# Mutations in a minibinder against a flavodoxin domain-containing protein

The target was a flavodoxin domain-containing protein from Bacteroidales.

Target sequence: PTYGDEFMPEIESIDMTGKKVALFGLGDQERYPDNFVDGIGILAEAFTKSNAELIGFMPVNDYHFTQSRAVKEGHFLGLPLDIENQSEQTEERILKWVAKLKKEFQ

Starting binder sequence: DFEFDFDEDFEFEDDDYDVEVEDGTIKITDKDGNEVVKVNKDFDSDGSALIIFYAMDKRQFSIKTMLNVLIRAVKAAAEAGLKDVTFNIIYD

Structure prediction before any mutation:
């Protein structure tokens, strides 16, 4: 089963106008460099179709992958966390992301 | 009550959050009884203006690992004072 596929039509059919959505998820950029955190991108597409405002985009800097559906114009459409290969960065990534959400949510 | 072996395991495992996990259902509740994490399709019913979705992929990660990361994110949001938010899980 592909990630998120069972819920895509349900997400797309809900009217999320006026709501902000932030996405995060785990990935393993060494094991899955060609589809790194694709689930974030798939969900971002669904929430865009339901008129949600996506926030919490993070730069791709310091990640080492080949392709991801979650990337647009140099940014992930959410927060990828790679605890297998970059565990030492996890806390800082979470803290920076939450701070960004707080500014964007206001 | 939480019965998975997260002994170490949650930074909140004590006093701030109750975590219940059964066959594909996860419910996390704060000390006031508010459900702070929802599973599946109920994300639209709580009225929150910001909804944070955690994309869980059980093919790549164990549920214990994914829950540990989720709790770390919930704690960070609470400590930062991020209010009127709901964490939801898209699972499977």
């Amino acid at each position: 089963p592909t990630y998120g596929d069972e819920f895509m039509p349900e997400i797309e059919s809900i009217d999320m106008t006026g709501k902000k959505v932030a996405l995060f998820g785990l990935g393993d950029q060494e094991r899955y460099p060609d589809n790194f955190v694709d689930g974030i991108g798939i969900l971002a597409e669904a929430f865009t179709k339901s008129n949600a405002e996506l926030i919490g985009f993070m730069p791709v800097n310091d990640y080492h992958f080949t392709q991801s559906r979650a990337v647009k114009e140099g940014h992930f459409l959410g927060l990828p966390l790679d605890i297998e290969n970059q565990s030492e960065q996890t806390e800082e990534r979470i803290l920076k992301w939450v701070a960004k959400l707080k500014k964007e949510f206001q | 009550d939480f019965e998975f072996d997260f002994d170490e395991d949650f930074e909140f495992e004590d006093d701030d959050y109750d975590v219940e996990v059964e066959d594909g259902t996860i419910k996390i509740t704060d000390k006031d009884g508010n459900e702070v994490v929802k599973v599946n399709k109920d994300f639209d019913s709580d009225g929150s203006a910001l909804i944070i979705f955690y994309a869980m992929d059980k093919r790549q990660f164990s549920i214990k690992t994914m829950l540990n990361v989720l709790i770390r994110a919930v704690k960070a949001a609470a400590e930062a004072g991020l209010k009127d938010v709901t964490f939801n899980i898209i699972y499977d």

All structures and binding outcomes described here were computational predictions, not experimental measurements.

## D92->N

The binder's terminal loop residue, D92, lay near the like-charged target residue E6. Its mutation to asparagine was predicted to leave binding unchanged. N92 only grazed target P1 through G4, suggesting that the repulsion had mattered little. The starting design remained the parent sequence.

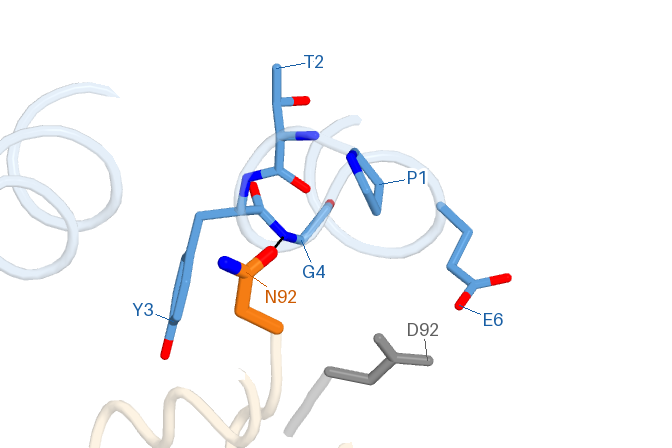
D92->N near target P1, T2, Y3, G4 and E6, with the old side chain gray, the new one orange and target residues blue. These views use one predicted model apiece and draw its polar contacts as dashes; the discussion ignores those that don't recur across predictions.

## F61->I

Binder loop residue F61 rested against target L26 and G27. Isoleucine here was expected to preserve affinity and was not adopted. It retained only the L26 contact, implying that the ring was dispensable.

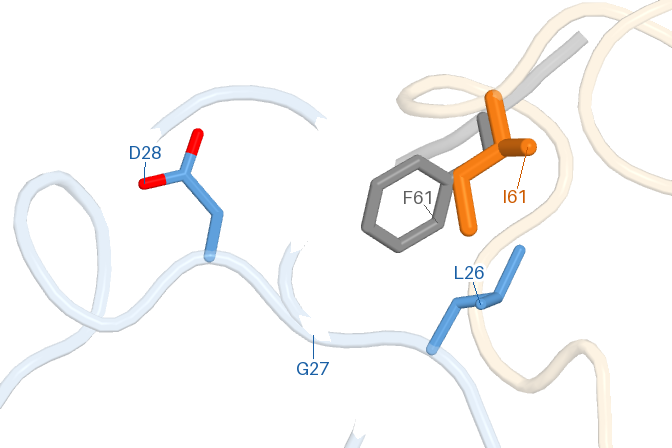
F61->I beside target L26, G27 and D28.

## F61->Y

Tyrosine added a hydroxyl to the same binder ring beside target L26 and G27. The predicted effect was neutral, and the parent sequence stood. Y61 touched target L26 and I83; apparently several side chains could cover L26 adequately.

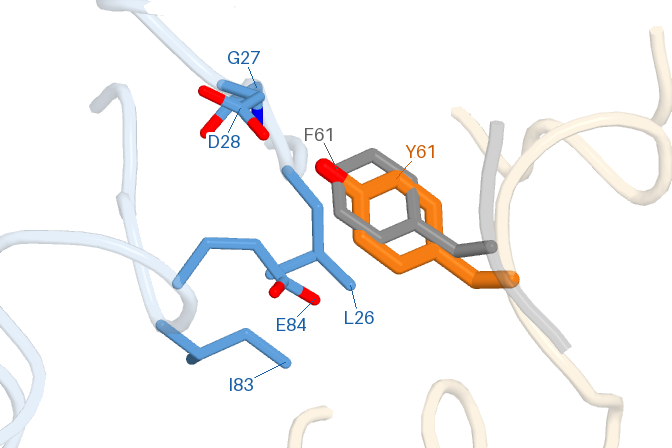
F61->Y with target L26, G27, D28, I83 and E84.

## L50->F + Q60->R + F61->L + K83->L

Binder strand residue L50 contacted target K20, V21, I55 and F105. In the binder's loops, Q60 met target Y32, F61 met L26 and G27, and K83 grazed F105. Mutating all four was expected to leave affinity similar, and the parent sequence was kept.

F50 contacted target M16, K19 and V21 and made backbone hydrogen bonds with K20 and A22, previously the partners of binder I51. This suggested a tolerated slip in register, the alignment between paired strands. R60 moved to target R31, L61 retained L26, and L83 had no lasting contact.

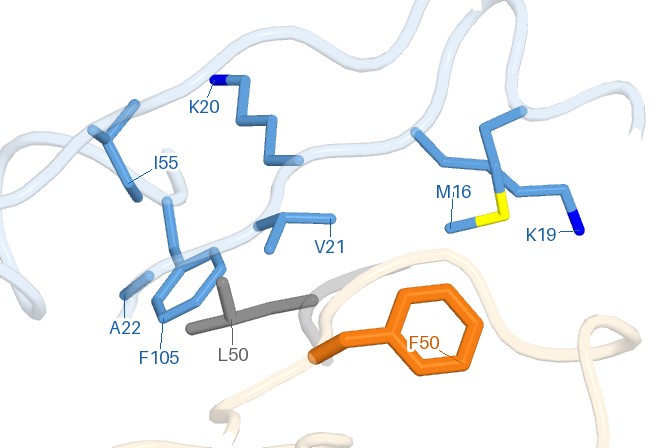
L50->F among target M16, K19, K20, V21, A22, I55 and F105.

## S45->L + A49->N + F53->M + M56->A

In the binder's loop, S45 had no stable partner, while A49 paired with the backbone of target K20 and touched F105. On the binder's strand, F53 paired with target A22 and F24 and contacted V21, L23 and F47, while M56 brushed Y3. Together, the four mutations were predicted to strengthen binding, and this mutant became the parent sequence.

L45 reached target I14, M16 and F47. N49 preserved the earlier contacts, as did M53 except for V21. A56 touched target L26 and hydrogen-bonded through its backbone to Y3, while binder A55 gained backbone pairing with L26. Better hydrophobic coverage and longer strand pairing were plausible causes, although no mutation was tested alone.

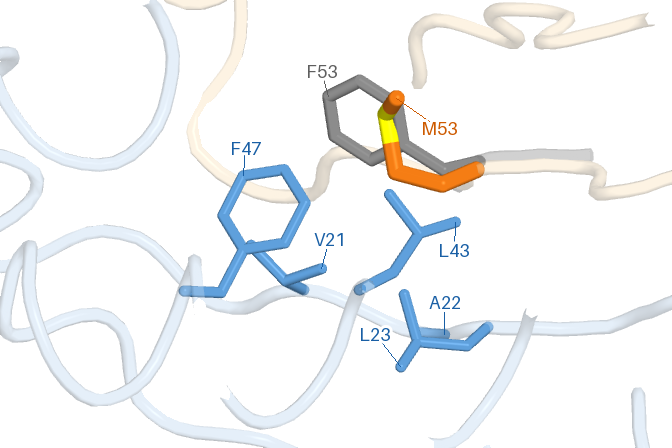
F53->M with target V21, A22, L23, L43 and F47.

## Y54->F

Binder strand residue Y54 lay across target F24, G25 and L26. Removing its hydroxyl had a neutral predicted effect and was not carried forward. F54 kept the same partners, so the ring probably supplied the useful packing.

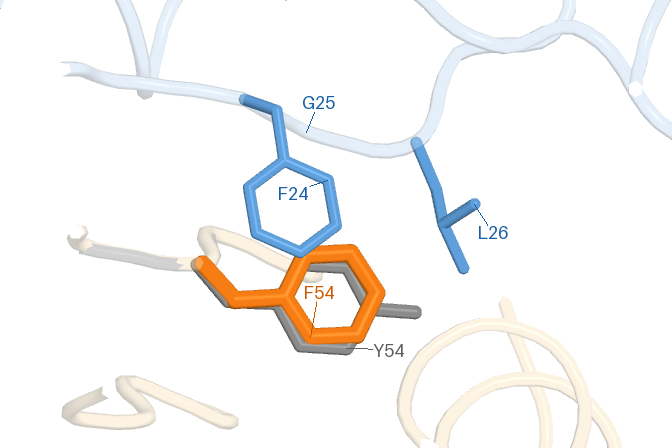
Y54->F against target F24, G25 and L26.

## M53->K

Binder strand residue M53 nestled against target L23 and F47. Lysine in its place was predicted to weaken binding and was discarded. K53 preserved those contacts and the backbone pairing, but binder L45 lost target F47. The likely cost was placing a charge among nonpolar side chains, which cannot replace the water around it.

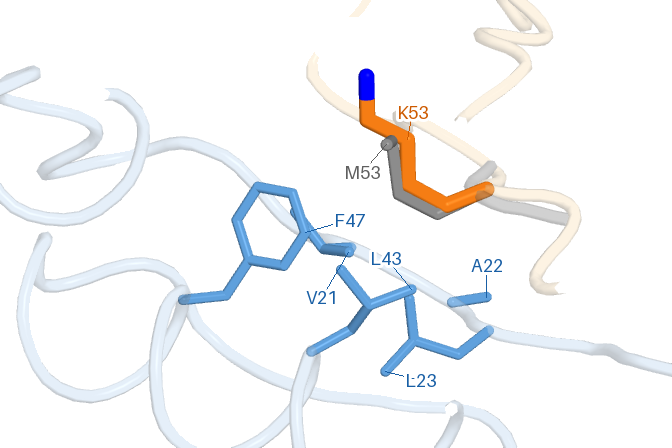
M53->K among target V21, A22, L23, L43 and F47.

## N68->D

N68, in the binder's helix, made no persistent contact with the target. Aspartate here was expected to enhance affinity and joined the parent sequence. D68 likewise had no stable partner. Elsewhere, binder D84 gained contact with target F105 and D92 lost a hydrogen bond to target G4, but these changes did not clearly explain the outcome.

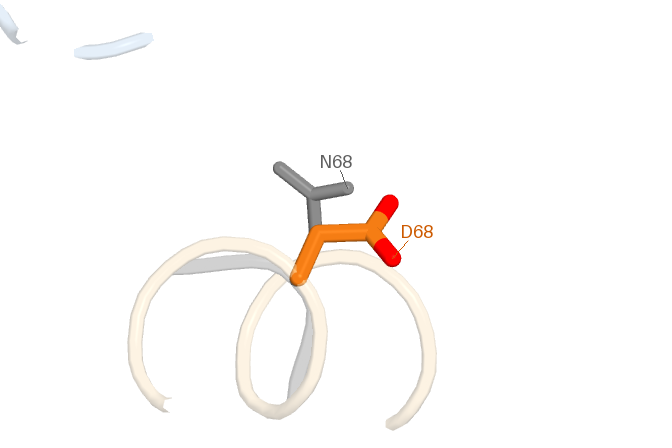
N68->D, with no target residue near enough to be drawn.

## L45->T + L50->F + M53->F + Q60->R

Binder L45 covered target I11, I14, M16 and F47, and L50 touched target K20, I55 and F105. M53 met target L23 and F47, and Q60 met Y32. The predicted effect of mutating all four was negative, so the parent sequence stood.

The binder shifted on the target. T45 packed only against target I14, with a backbone hydrogen bond to K19. F50 paired with target K20 and A22, F53 lost its pairing and moved onto F24 and G25, and R60 stayed on Y32. Reduced loop packing and a displaced strand may both have contributed.

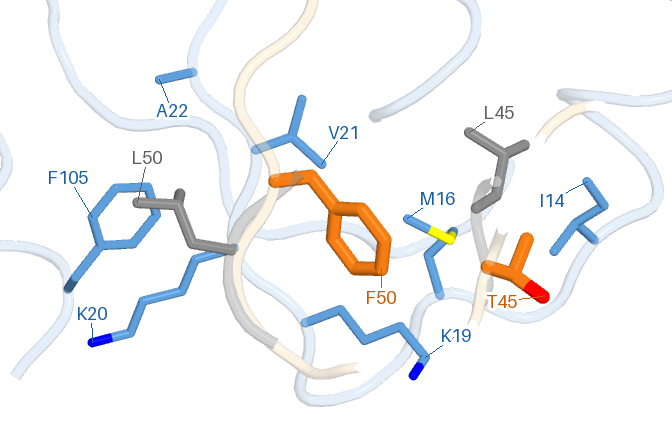
L50->F and L45->T near target I14, M16, K19, K20, V21, A22 and F105.

## L50->Q

Glutamine replaced binder L50, which had packed against target K20, I55 and F105. This mutation was expected to reduce affinity and was dropped. Q50 touched target V21 and paired with K20 and A22, while binder D46, S48 and N49 lost hydrogen bonds to target K19 or K20. The strand appeared to slip, but a similar slip had once been tolerated with F50, so the loss of hydrophobicity probably also mattered.

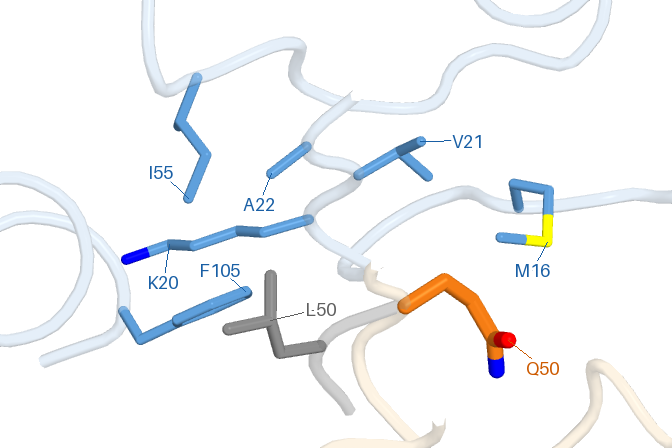
L50->Q with target M16, K20, V21, A22, I55 and F105.

## Y54->L + F61->W + A80->E + L82->F

Binder Y54 covered target F24 through L26, and F61 met L26 and G27. Binder helix residue A80 made a backbone hydrogen bond to target K102, and loop residue L82 touched target V98, L101 and K102. The combined mutations were predicted to weaken binding and were not retained.

W61 added target D28, I83 and E84, E80 added V98 and A99, and F82 exchanged V98 for F105. L54, however, held only target F24. Losing that binder ring may have outweighed the added contacts, although its role was not isolated.

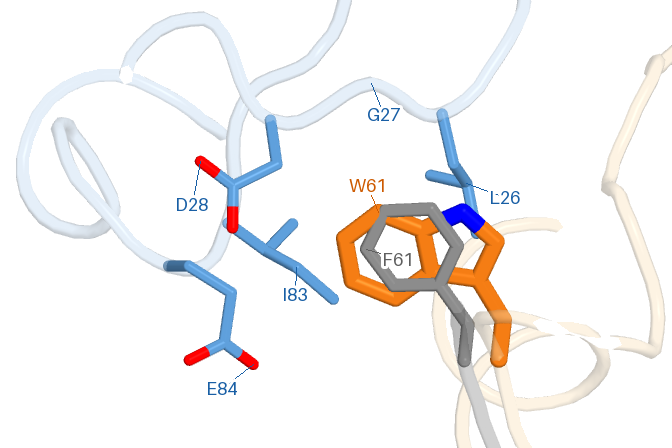
F61->W beside target L26, G27, D28, I83 and E84.

## M53->R

Arginine replaced binder M53 against target L23 and F47. It was expected to reduce affinity greatly, and methionine was kept. R53 maintained the pairing and packing and also reached target L43, while binder I90 lost L43 and L45 lost F47. Like lysine, it brought charge into a hydrophobic site, and its bulkier end group probably disturbed its neighbours more.

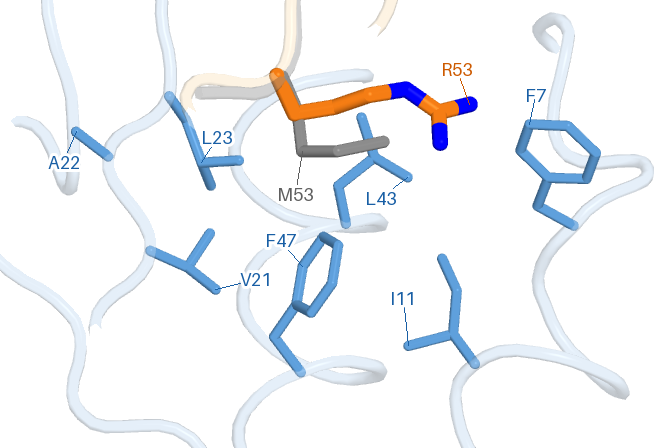
M53->R among target F7, I11, V21, A22, L23, L43 and F47.

## Y54->F in the D68 background

Binder Y54, still over target F24, G25 and L26, was again mutated to phenylalanine. Predicted binding was essentially unchanged, and tyrosine stayed. F54 held the same contacts, supporting the inference that the hydroxyl contributed little.

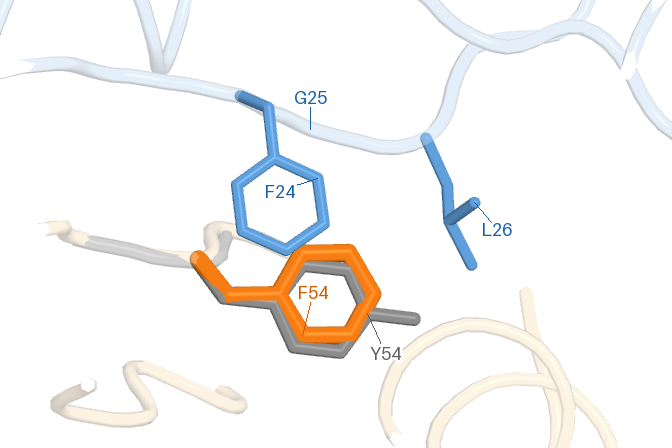
Y54->F alongside target F24, G25 and L26.

## I52->T

Binder strand residue I52 leaned on target F24. Threonine had a negative predicted effect and was rejected. T52 touched target L23 and paired with A22 and F24, formerly the partners of binder M53, while binder D46 and S48 lost their bonds to target K19. The smaller, more polar residue apparently let the strand change register.

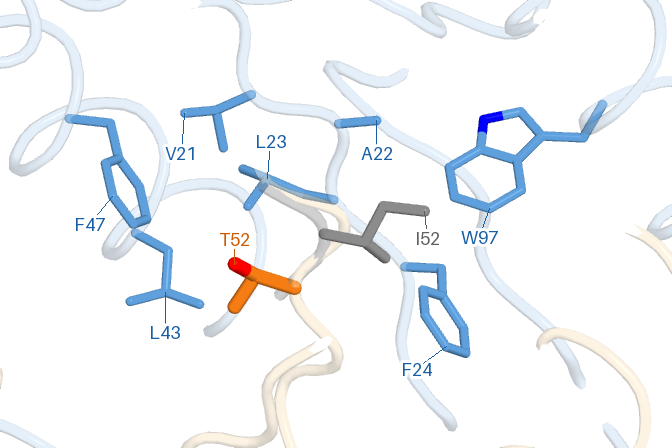
I52->T with target V21 through F24, L43, F47 and W97.

## F43->N + G47->M + L50->Y + F61->Y

In the binder's loop, F43 covered target F7 and I11, and G47 skimmed K19. L50 contacted target K20, I55 and F105, and F61 met L26 and G27. This set of mutations was expected to reduce affinity, leaving the parent sequence in place.

N43 had no lasting contact, although M47 reached target I14 and M16. Y50 packed only against target F105, also bonding to its backbone, and Y61 touched L26 and I83 and bonded to G27. Since F61->Y alone had been neutral earlier, lost packing at binder positions 43 and 50 seemed the likelier cause.

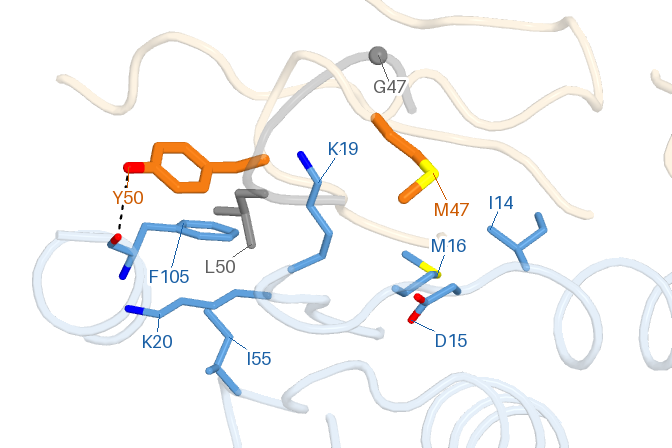
L50->Y and G47->M near target I14, D15, M16, K19, K20, I55 and F105.

## G47->D + L50->W + V69->N + A77->W

Binder G47 grazed target K19, and L50 met K20, I55 and F105. In the binder's helix, V69 touched target L26 and I83, and A77 brushed V98. The four mutations were predicted to weaken binding and were set aside.

D47 found no stable partner, and N69 placed a polar amide against target L26 and I83. W50 contacted target L101 and F105, and W77 contacted V98 and L101, while binder L82 lost L101. The polar mismatch or crowding by the tryptophans could have been responsible.

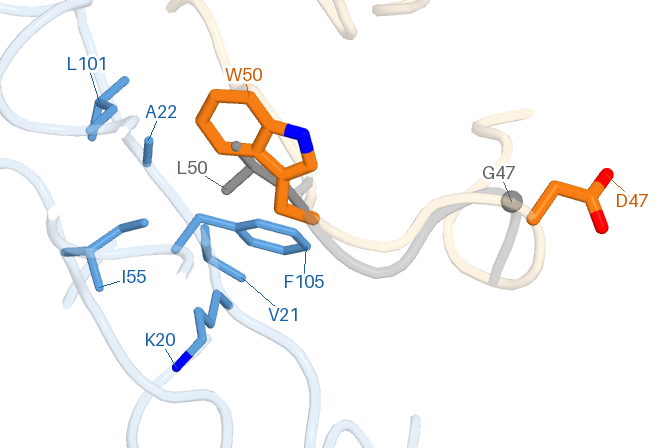
L50->W and G47->D with target K20, V21, A22, I55, L101 and F105.

## F43->K + I52->W + A55->H + Q60->F

Binder F43 contacted target F7 and I11, I52 met F24, and Q60 met Y32. Binder strand residue A55 paired with target F24 and L26. The predicted effect of replacing all four was negative, and the parent sequence was retained.

H55 and F60 preserved the earlier contacts, but K43 lost target I11. W52 extended to target W97, V98 and L101, while binder L82 lost the latter two. A charge on a hydrophobic patch and competition for space were both plausible explanations.

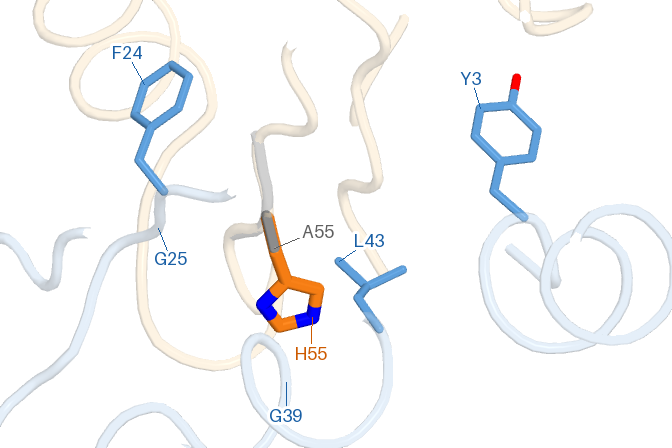
A55->H near target Y3, F24, G25, G39 and L43.

## The final design and the target's preferences

The best design carried S45->L + A49->N + F53->M + M56->A + N68->D. It was predicted to bind more strongly than the starting design, with a confidently modelled interface.

Final binder sequence: DFEFDFDEDFEFEDDDYDVEVEDGTIKITDKDGNEVVKVNKDFDLDGSNLIIMYAADKRQFSIKTMLDVLIRAVKAAAEAGLKDVTFNIIYD

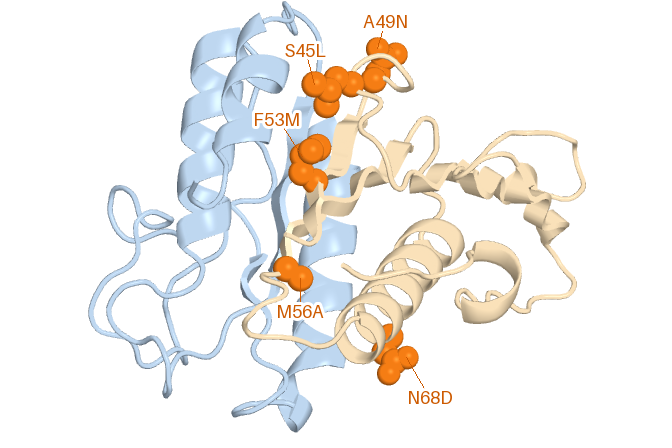
The final complex, with the target pale blue, the binder pale orange and side chains that differ from the start as orange spheres.

The predictions favored a binder whose residues 49, 51, 53 and 55 paired with the target backbone from K20 to L26, flanked by hydrophobic packing. The preferred binder side chains were leucine at 50, isoleucine at 52, an uncharged hydrophobe such as methionine at 53, and tyrosine or phenylalanine at 54. Binder F43 and L45 covered target F7, I11, I14, M16 and F47, while binder V69 met target L26 and I83 and binder L82 met target V98, L101 and K102. Support for these four positions came only from combined mutations. Aspartate was favored at binder position 68 for unclear reasons, and positions 61 and 92 tolerated the single mutations tried.

The predictions disfavored positive charge at binder position 53, especially arginine, and polar residues at 50 or 52. Less certainly, they also disfavored polar replacements at 43, 45 and 69, and tryptophans that competed with binder L82 for target L101.